Mutational analysis of a nanobody designed against a DUF2188 protein

The target is a DUF2188 domain-containing protein from Gammaproteobacteria: MPYFIYNIDPKKQLTYLDNNPNYREAREQARGLRAAQAEDDKGTIKIVFAQNQNEAERLLQATREAPVIGDD

The starting nanobody, numbered sequentially rather than by an antibody scheme, is: DVQLVESGGGLVQPGGSLRLSCAASGDISGIDAMGWYRQAPGKQRELVATIDSYGGTTYADSVKGRFTISRDNAKNTVYLQMNSLRPEDTAVYYCNAEKLENPNINDAYWGQGTLVTVSS

The predicted pose of the binder on its target:
């Protein structure tokens, strides 16, 4: 079951970046991506553990649906 | 959700020492690693050190043997002990926390940065 790496921009749009079956490698990859982000880049790099890309995106969208107080 | 506050930066002579602190507050349950990144002017940010919830640590090759990351779980605070400082260690140091938001999603949070200047 892979670990998917996504960027989520401030408008909550998802961009698939990569996947990896090994968590330590996925975490190292995500840490490298976070290091390389420009200071003004407002996107968020997330790792999602899921069966496939469709499920990964479903999980990311479900997290977005959590109760939000003070949302812009 | 998670607030990270760095402290301990400053000006120090080559060969000197500094200790950085990063206190985590807010919704901190689920943090499974913390660490330090640094960015020198005009350079890409680099990972310096990490510590996970089981005490496992990693270090960039450039700081091994000189820097030590540690954690005080009671204070939700991580420390970076920086010894034998060199001019090339001059950078803004950023605290980072990795948090498991639910069983499937890992996210990251950042502090504001603290400046370390190593100069004669």

All structures and binding effects described here are computational predictions, and none comes from experiment.

The first mutant carries D107V in CDR3, replacing an aspartate that lies against target K46 and forms a salt bridge with it. The predicted result is no net effect on binding, so the starting design remains the baseline. Valine still touches K46, while binder D32 and E98 gain salt bridges to target R27. The charge at 107 may be dispensable, or these new pairings may offset its loss.

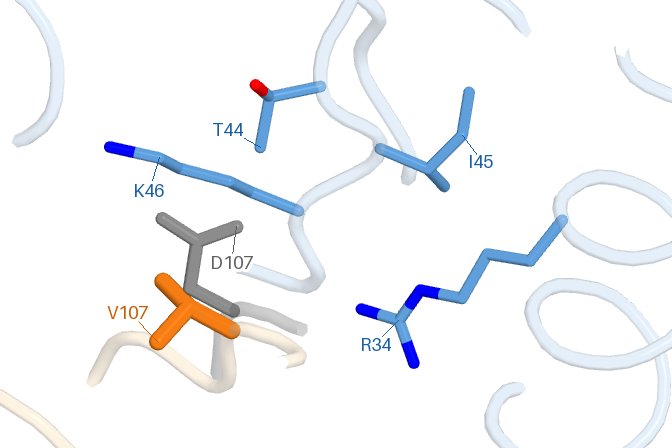
D107V near target K46, with the old side chain in gray, the new one in orange and target residues in blue. Dashes in these pictures mark polar contacts in a single prediction; the text follows the consensus of the predictions, so the two can differ.

I105R alters a CDR3 isoleucine nestled against target K46, V48, L59 and L60. The change is predicted to hurt binding. The arginine cannot be placed reliably, but a positive charge probably suits neither this largely hydrophobic patch nor its lysine.

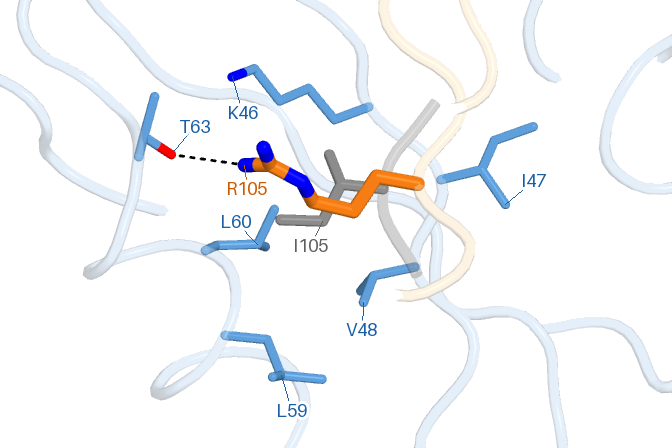
I105R with target K46, V48, L59 and L60.

In CDR1, D32S replaces an aspartate that only grazes target Y23. This mutant's predicted affinity stays about level with the baseline, and the mutation is not kept. Serine makes the same marginal contact, suggesting that little depends on this side chain.

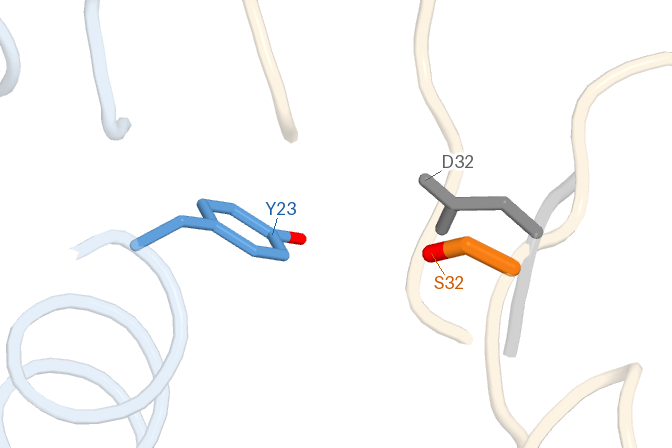
D32S beside target Y23.

E98Q neutralizes a CDR3 glutamate that rests against target R27 and R31 and forms salt bridges with R31 and R34. With this mutation, the binder is expected to bind much less tightly. No dependable placement emerges for the glutamine. Since the two side chains are nearly the same size, the lost charge is the likely cause.

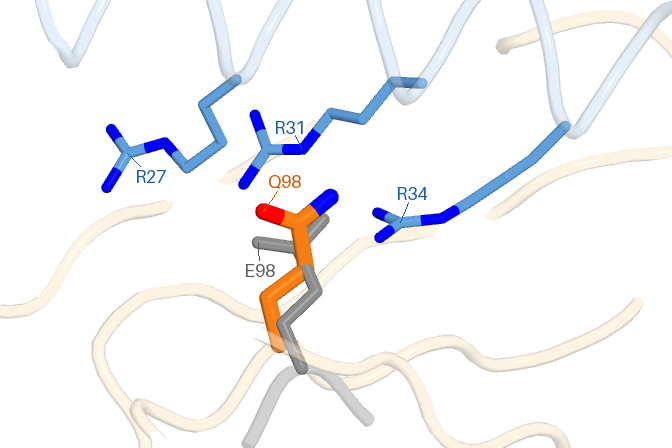
E98Q among target R27, R31 and R34.

T50V/E101L/N104R combines one CDR2 mutation with two in CDR3. Binder T50 lies against target R31, E101 has no stable partner, and N104 touches target L59 while hydrogen bonding to the backbone of target F49 through both its main chain and its side chain. When these mutations are introduced, predicted binding improves, and the mutant becomes the baseline.

V50 keeps the R31 contact, and L101 brushes target K46 and T63. R104 preserves both hydrogen bonds and the L59 contact, adding packing against F49 and a salt bridge to target E55. Elsewhere, binder D32 and E98 gain salt bridges to target R27, although E98 stops packing against it and binder N102 loses its hydrogen bond to target T63. The arginine's added contacts are a plausible source of the gain, but the three effects cannot be separated.

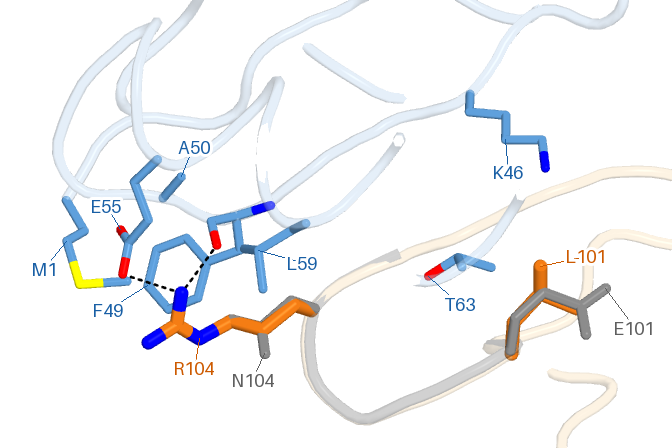
N104R and E101L with target K46, F49, E55, L59 and T63.

V50I/R104L/N106D changes the valine beside target R31, the arginine spanning target F49, E55 and L59, and a CDR3 asparagine that touches target I47 and pairs with its backbone. In this mutant, the modelled association is far weaker than in the baseline. I50 scarcely reaches R31, and L104 loses both the salt bridge and the side-chain hydrogen bond. D106 keeps the backbone pairing and gains a hydrogen bond to target Y23 and a salt bridge to R27. The losses at 104 may outweigh these gains, though any of the three mutations could contribute.

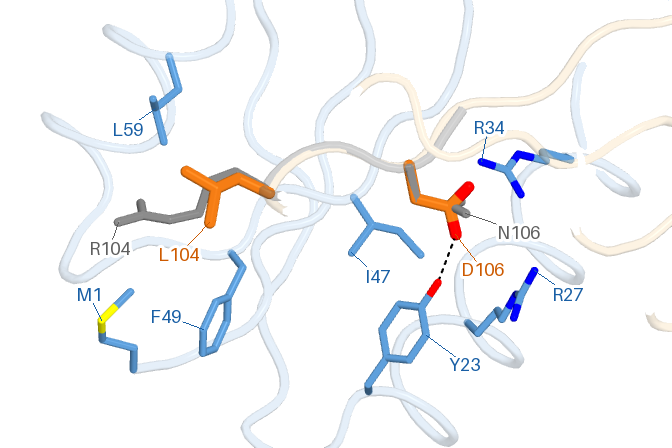
R104L and N106D with target Y23, R27, I47, F49 and L59.

The binder is next changed by N106I alone, at the same asparagine next to target I47. A large predicted enhancement follows, and the mutation joins the baseline. Isoleucine retains the I47 contacts and also packs against target Y23 and R27. In the framework, binder Y37 gains contact with target R34, and binder R45 a hydrogen bond to target Q37. The likely benefit is burial of nonpolar surface against the tyrosine ring and the aliphatic stem of R27, with the backbone pairing intact.

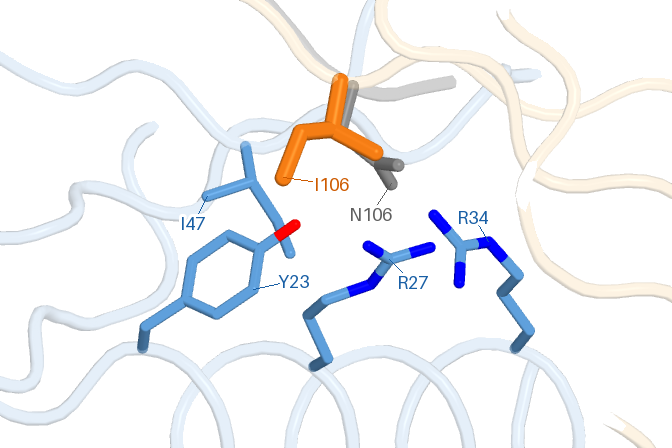
N106I with target Y23, R27 and I47.

A33V enlarges a CDR1 alanine that lies just within reach of target R27 and R31. The change is computed to be roughly neutral for binding and is not retained. Valine engages the arginines no more closely, and binder V50 loses its packing against R31, so the added bulk appears tolerated but unproductive.

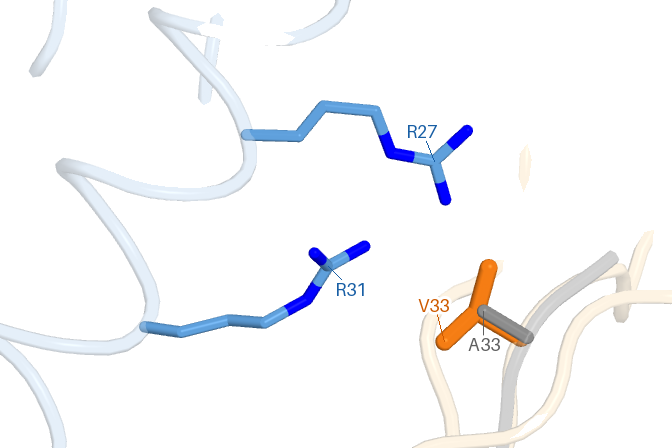
A33V near target R27 and R31.

R104V removes the arginine that bonds to the backbone of target F49, lies against F49 and L59, and pairs with E55. The mutant's predicted affinity sinks far below the baseline. Valine keeps the packing and the main-chain hydrogen bond, but its side chain can neither donate a hydrogen bond nor form a salt bridge. At least one of these polar interactions therefore seems important.

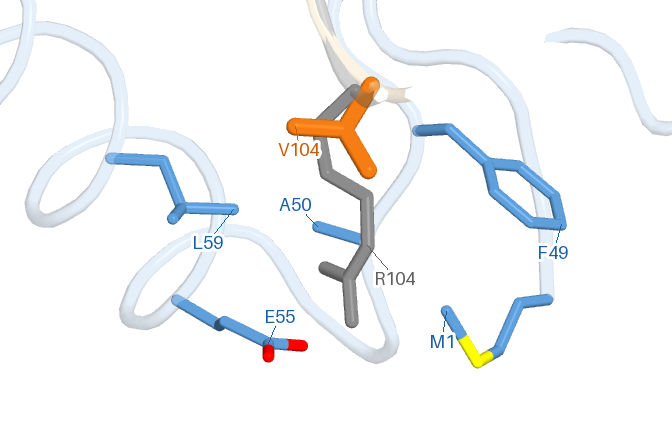
R104V with target F49, E55 and L59.

V50L/N102D/D107E alters three residues that respectively lie against target R31, skim T63 and form a salt bridge with K46. With these mutations, the binder is expected to bind far less tightly. L50 and E107 keep their predecessors' contacts, while D102 in CDR3 has no persistent partner. These small differences do not explain so large a decline.

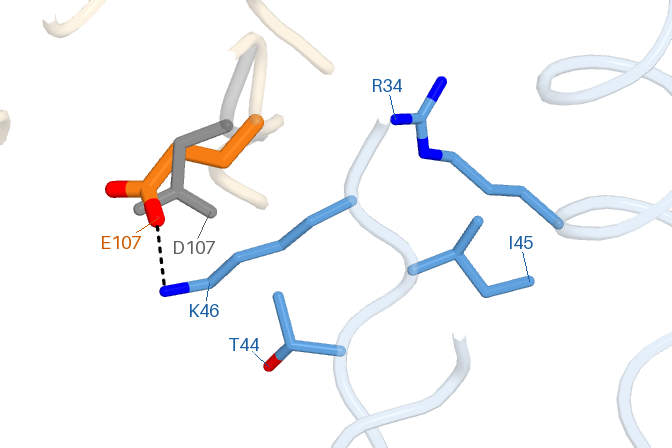
D107E with target R34, T44, I45 and K46.

D32G removes the CDR1 side chain that now forms a salt bridge with target R27. If it is introduced, binding is predicted to stay about the same, and the baseline keeps its aspartate. Glycine makes no lasting contact with the target, so this salt bridge probably contributes little, in line with the earlier tolerance of serine.

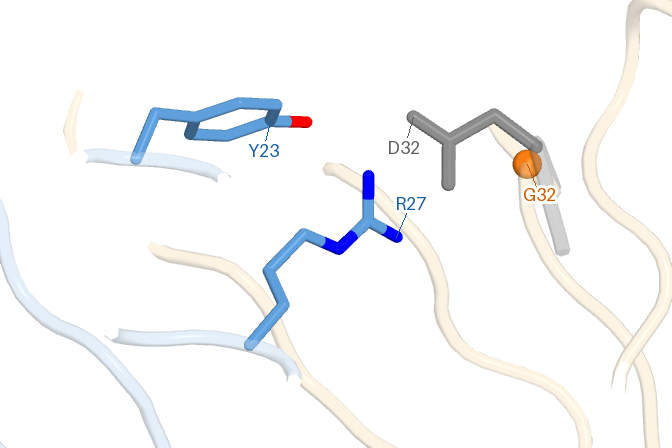
D32G near target Y23 and R27.

A33L places a leucine where alanine lightly touches target R27 and R31. In this mutant, the computed interaction is much weaker than in the baseline. Leucine packs against R31, while binder V50 ceases to. Valine at 33 cost the same V50 contact without a penalty, so crowding by the longer leucine is a more plausible cause.

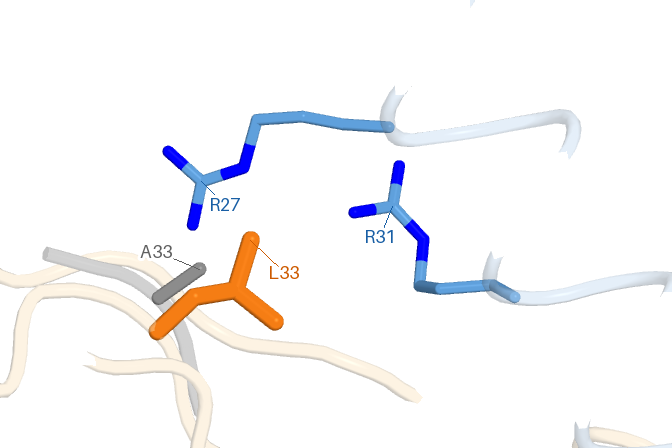
A33L near target R27 and R31.

The binder is then changed by E98W, at the glutamate that now pairs with target R27, R31 and R34. The predicted consequence is severe impairment. The tryptophan's position is uncertain, but it cannot form these salt bridges. Taken with E98Q, this points to a need for negative charge, with bulk a possible further cost.

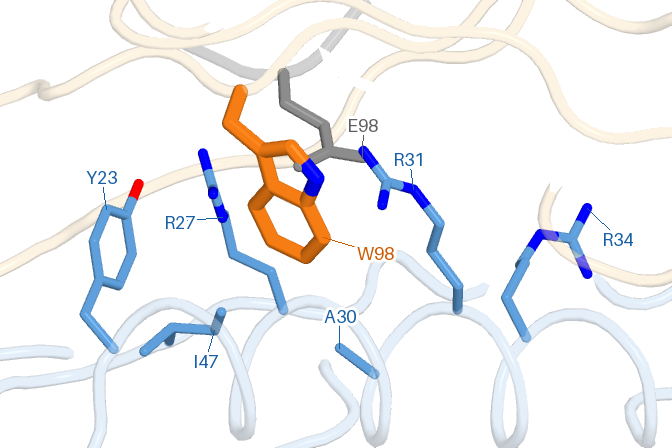
E98W among target Y23, R27, R31 and R34.

A33V/R104N/D107V changes the alanine near target R27 and R31, the arginine engaging F49, E55 and L59, and the aspartate paired with K46. The combination is predicted to be about neutral for binding and is not carried forward. V33 remains marginal, V107 touches K46, and N104 keeps both hydrogen bonds to F49 but no longer packs against it. The salt bridges to E55 and K46 disappear, as do the links from binder R45, V50 and E98 to target Q37, R31 and R34, respectively. The contrast with R104V suggests that the side-chain hydrogen bond matters more than the charge at 104, although the accompanying mutations could mask a loss.

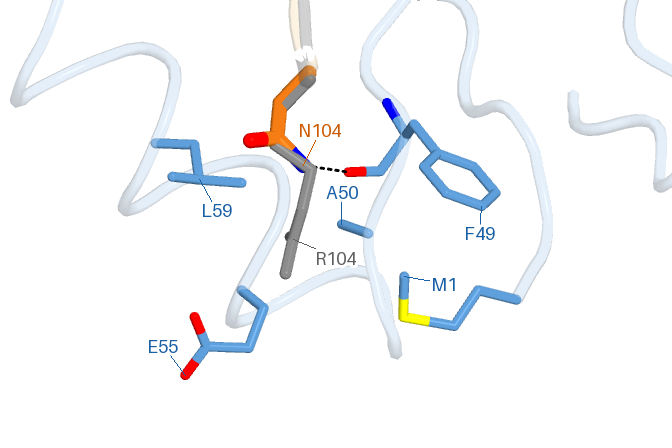
R104N with target F49, E55 and L59.

D107T substitutes threonine for the aspartate that lies against target K46 and pairs with its charge. The mutant's predicted affinity rises above the baseline, and the mutation is adopted. Threonine touches K46 without a salt bridge, and binder I106 loses its packing against target I47 while keeping the backbone bond. A neutral polar residue may be less costly to shield from water than aspartate, but the contacts do not show why threonine helps where valine does not.

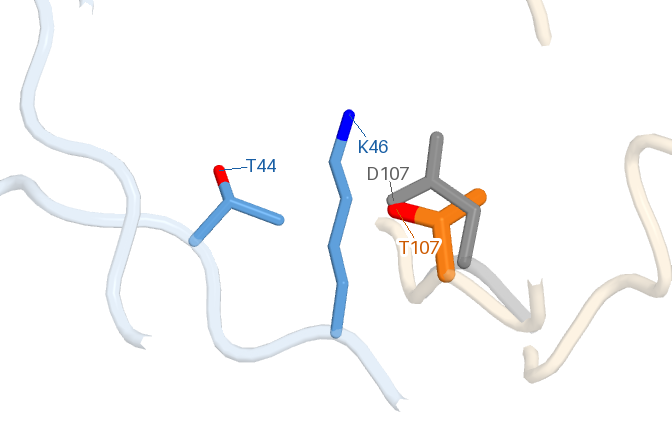
D107T beside target T44 and K46.

L101W/I105Y/I106Y puts three aromatic residues into CDR3. In the baseline, L101 grazes target K46, I105 sits against V48, L59 and L60, and I106 against Y23 and R27. With these mutations, the binder is expected to bind much less tightly. W101 reaches target A66 and I69, and Y106 keeps its predecessor's contacts and adds packing against I47. Y105 hydrogen bonds to K46 and touches L60, but leaves V48 and L59. A poorer fit to that hydrophobic patch would agree with I105R, though no single mutation can be blamed.

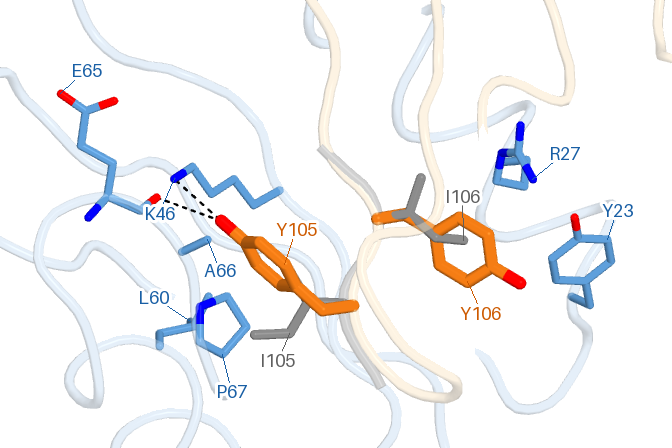
I105Y and I106Y with target Y23, R27, K46 and L60.

The best design overall carries T50V/E101L/N104R/N106I/D107T. Its interface is modelled with confidence, and it is predicted to bind far better than the starting nanobody. Its sequence is: DVQLVESGGGLVQPGGSLRLSCAASGDISGIDAMGWYRQAPGKQRELVAVIDSYGGTTYADSVKGRFTISRDNAKNTVYLQMNSLRPEDTAVYYCNAEKLLNPRIITAYWGQGTLVTVSS

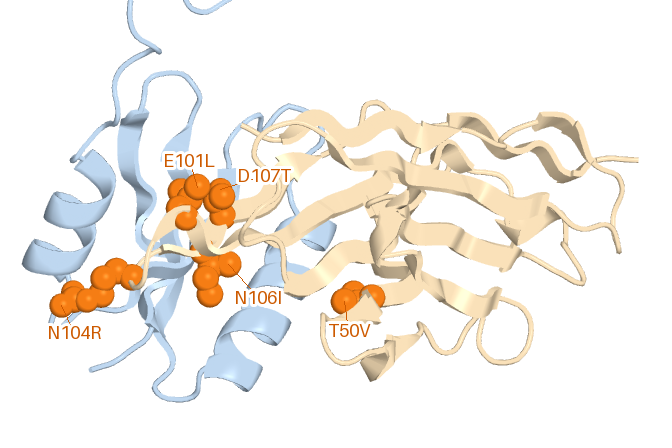
The final complex, with the target in pale blue, the binder in pale orange and the side chains that differ from the start as orange spheres.

The predictions favor a binder whose CDR3 pairs with the target's strand, through backbone hydrogen bonds from position 104 to target F49 and from 106 to target I47. Around this pairing, they favor glutamate at 98 for the arginine cluster of target R27, R31 and R34, isoleucine at 105 for target V48, L59 and L60, and isoleucine at 106 for target Y23 and R27. Position 104 appears to need a side-chain hydrogen bond donor, with arginine also reaching target E55, and threonine is the preferred residue of those tried at 107. Binder framework residues Y37, Q44, R45, L47 and W110 cover the target helix from R31 to A36, although their contributions are untested.

The predictions disfavor removing the charge at 98, placing arginine at 105, using a purely aliphatic residue at 104 or enlarging 33 to leucine, and they give no support to filling CDR3 with aromatics. Salt bridges from binder positions 32 and 107 appear dispensable, so a basic residue on this target does not always call for an acidic partner.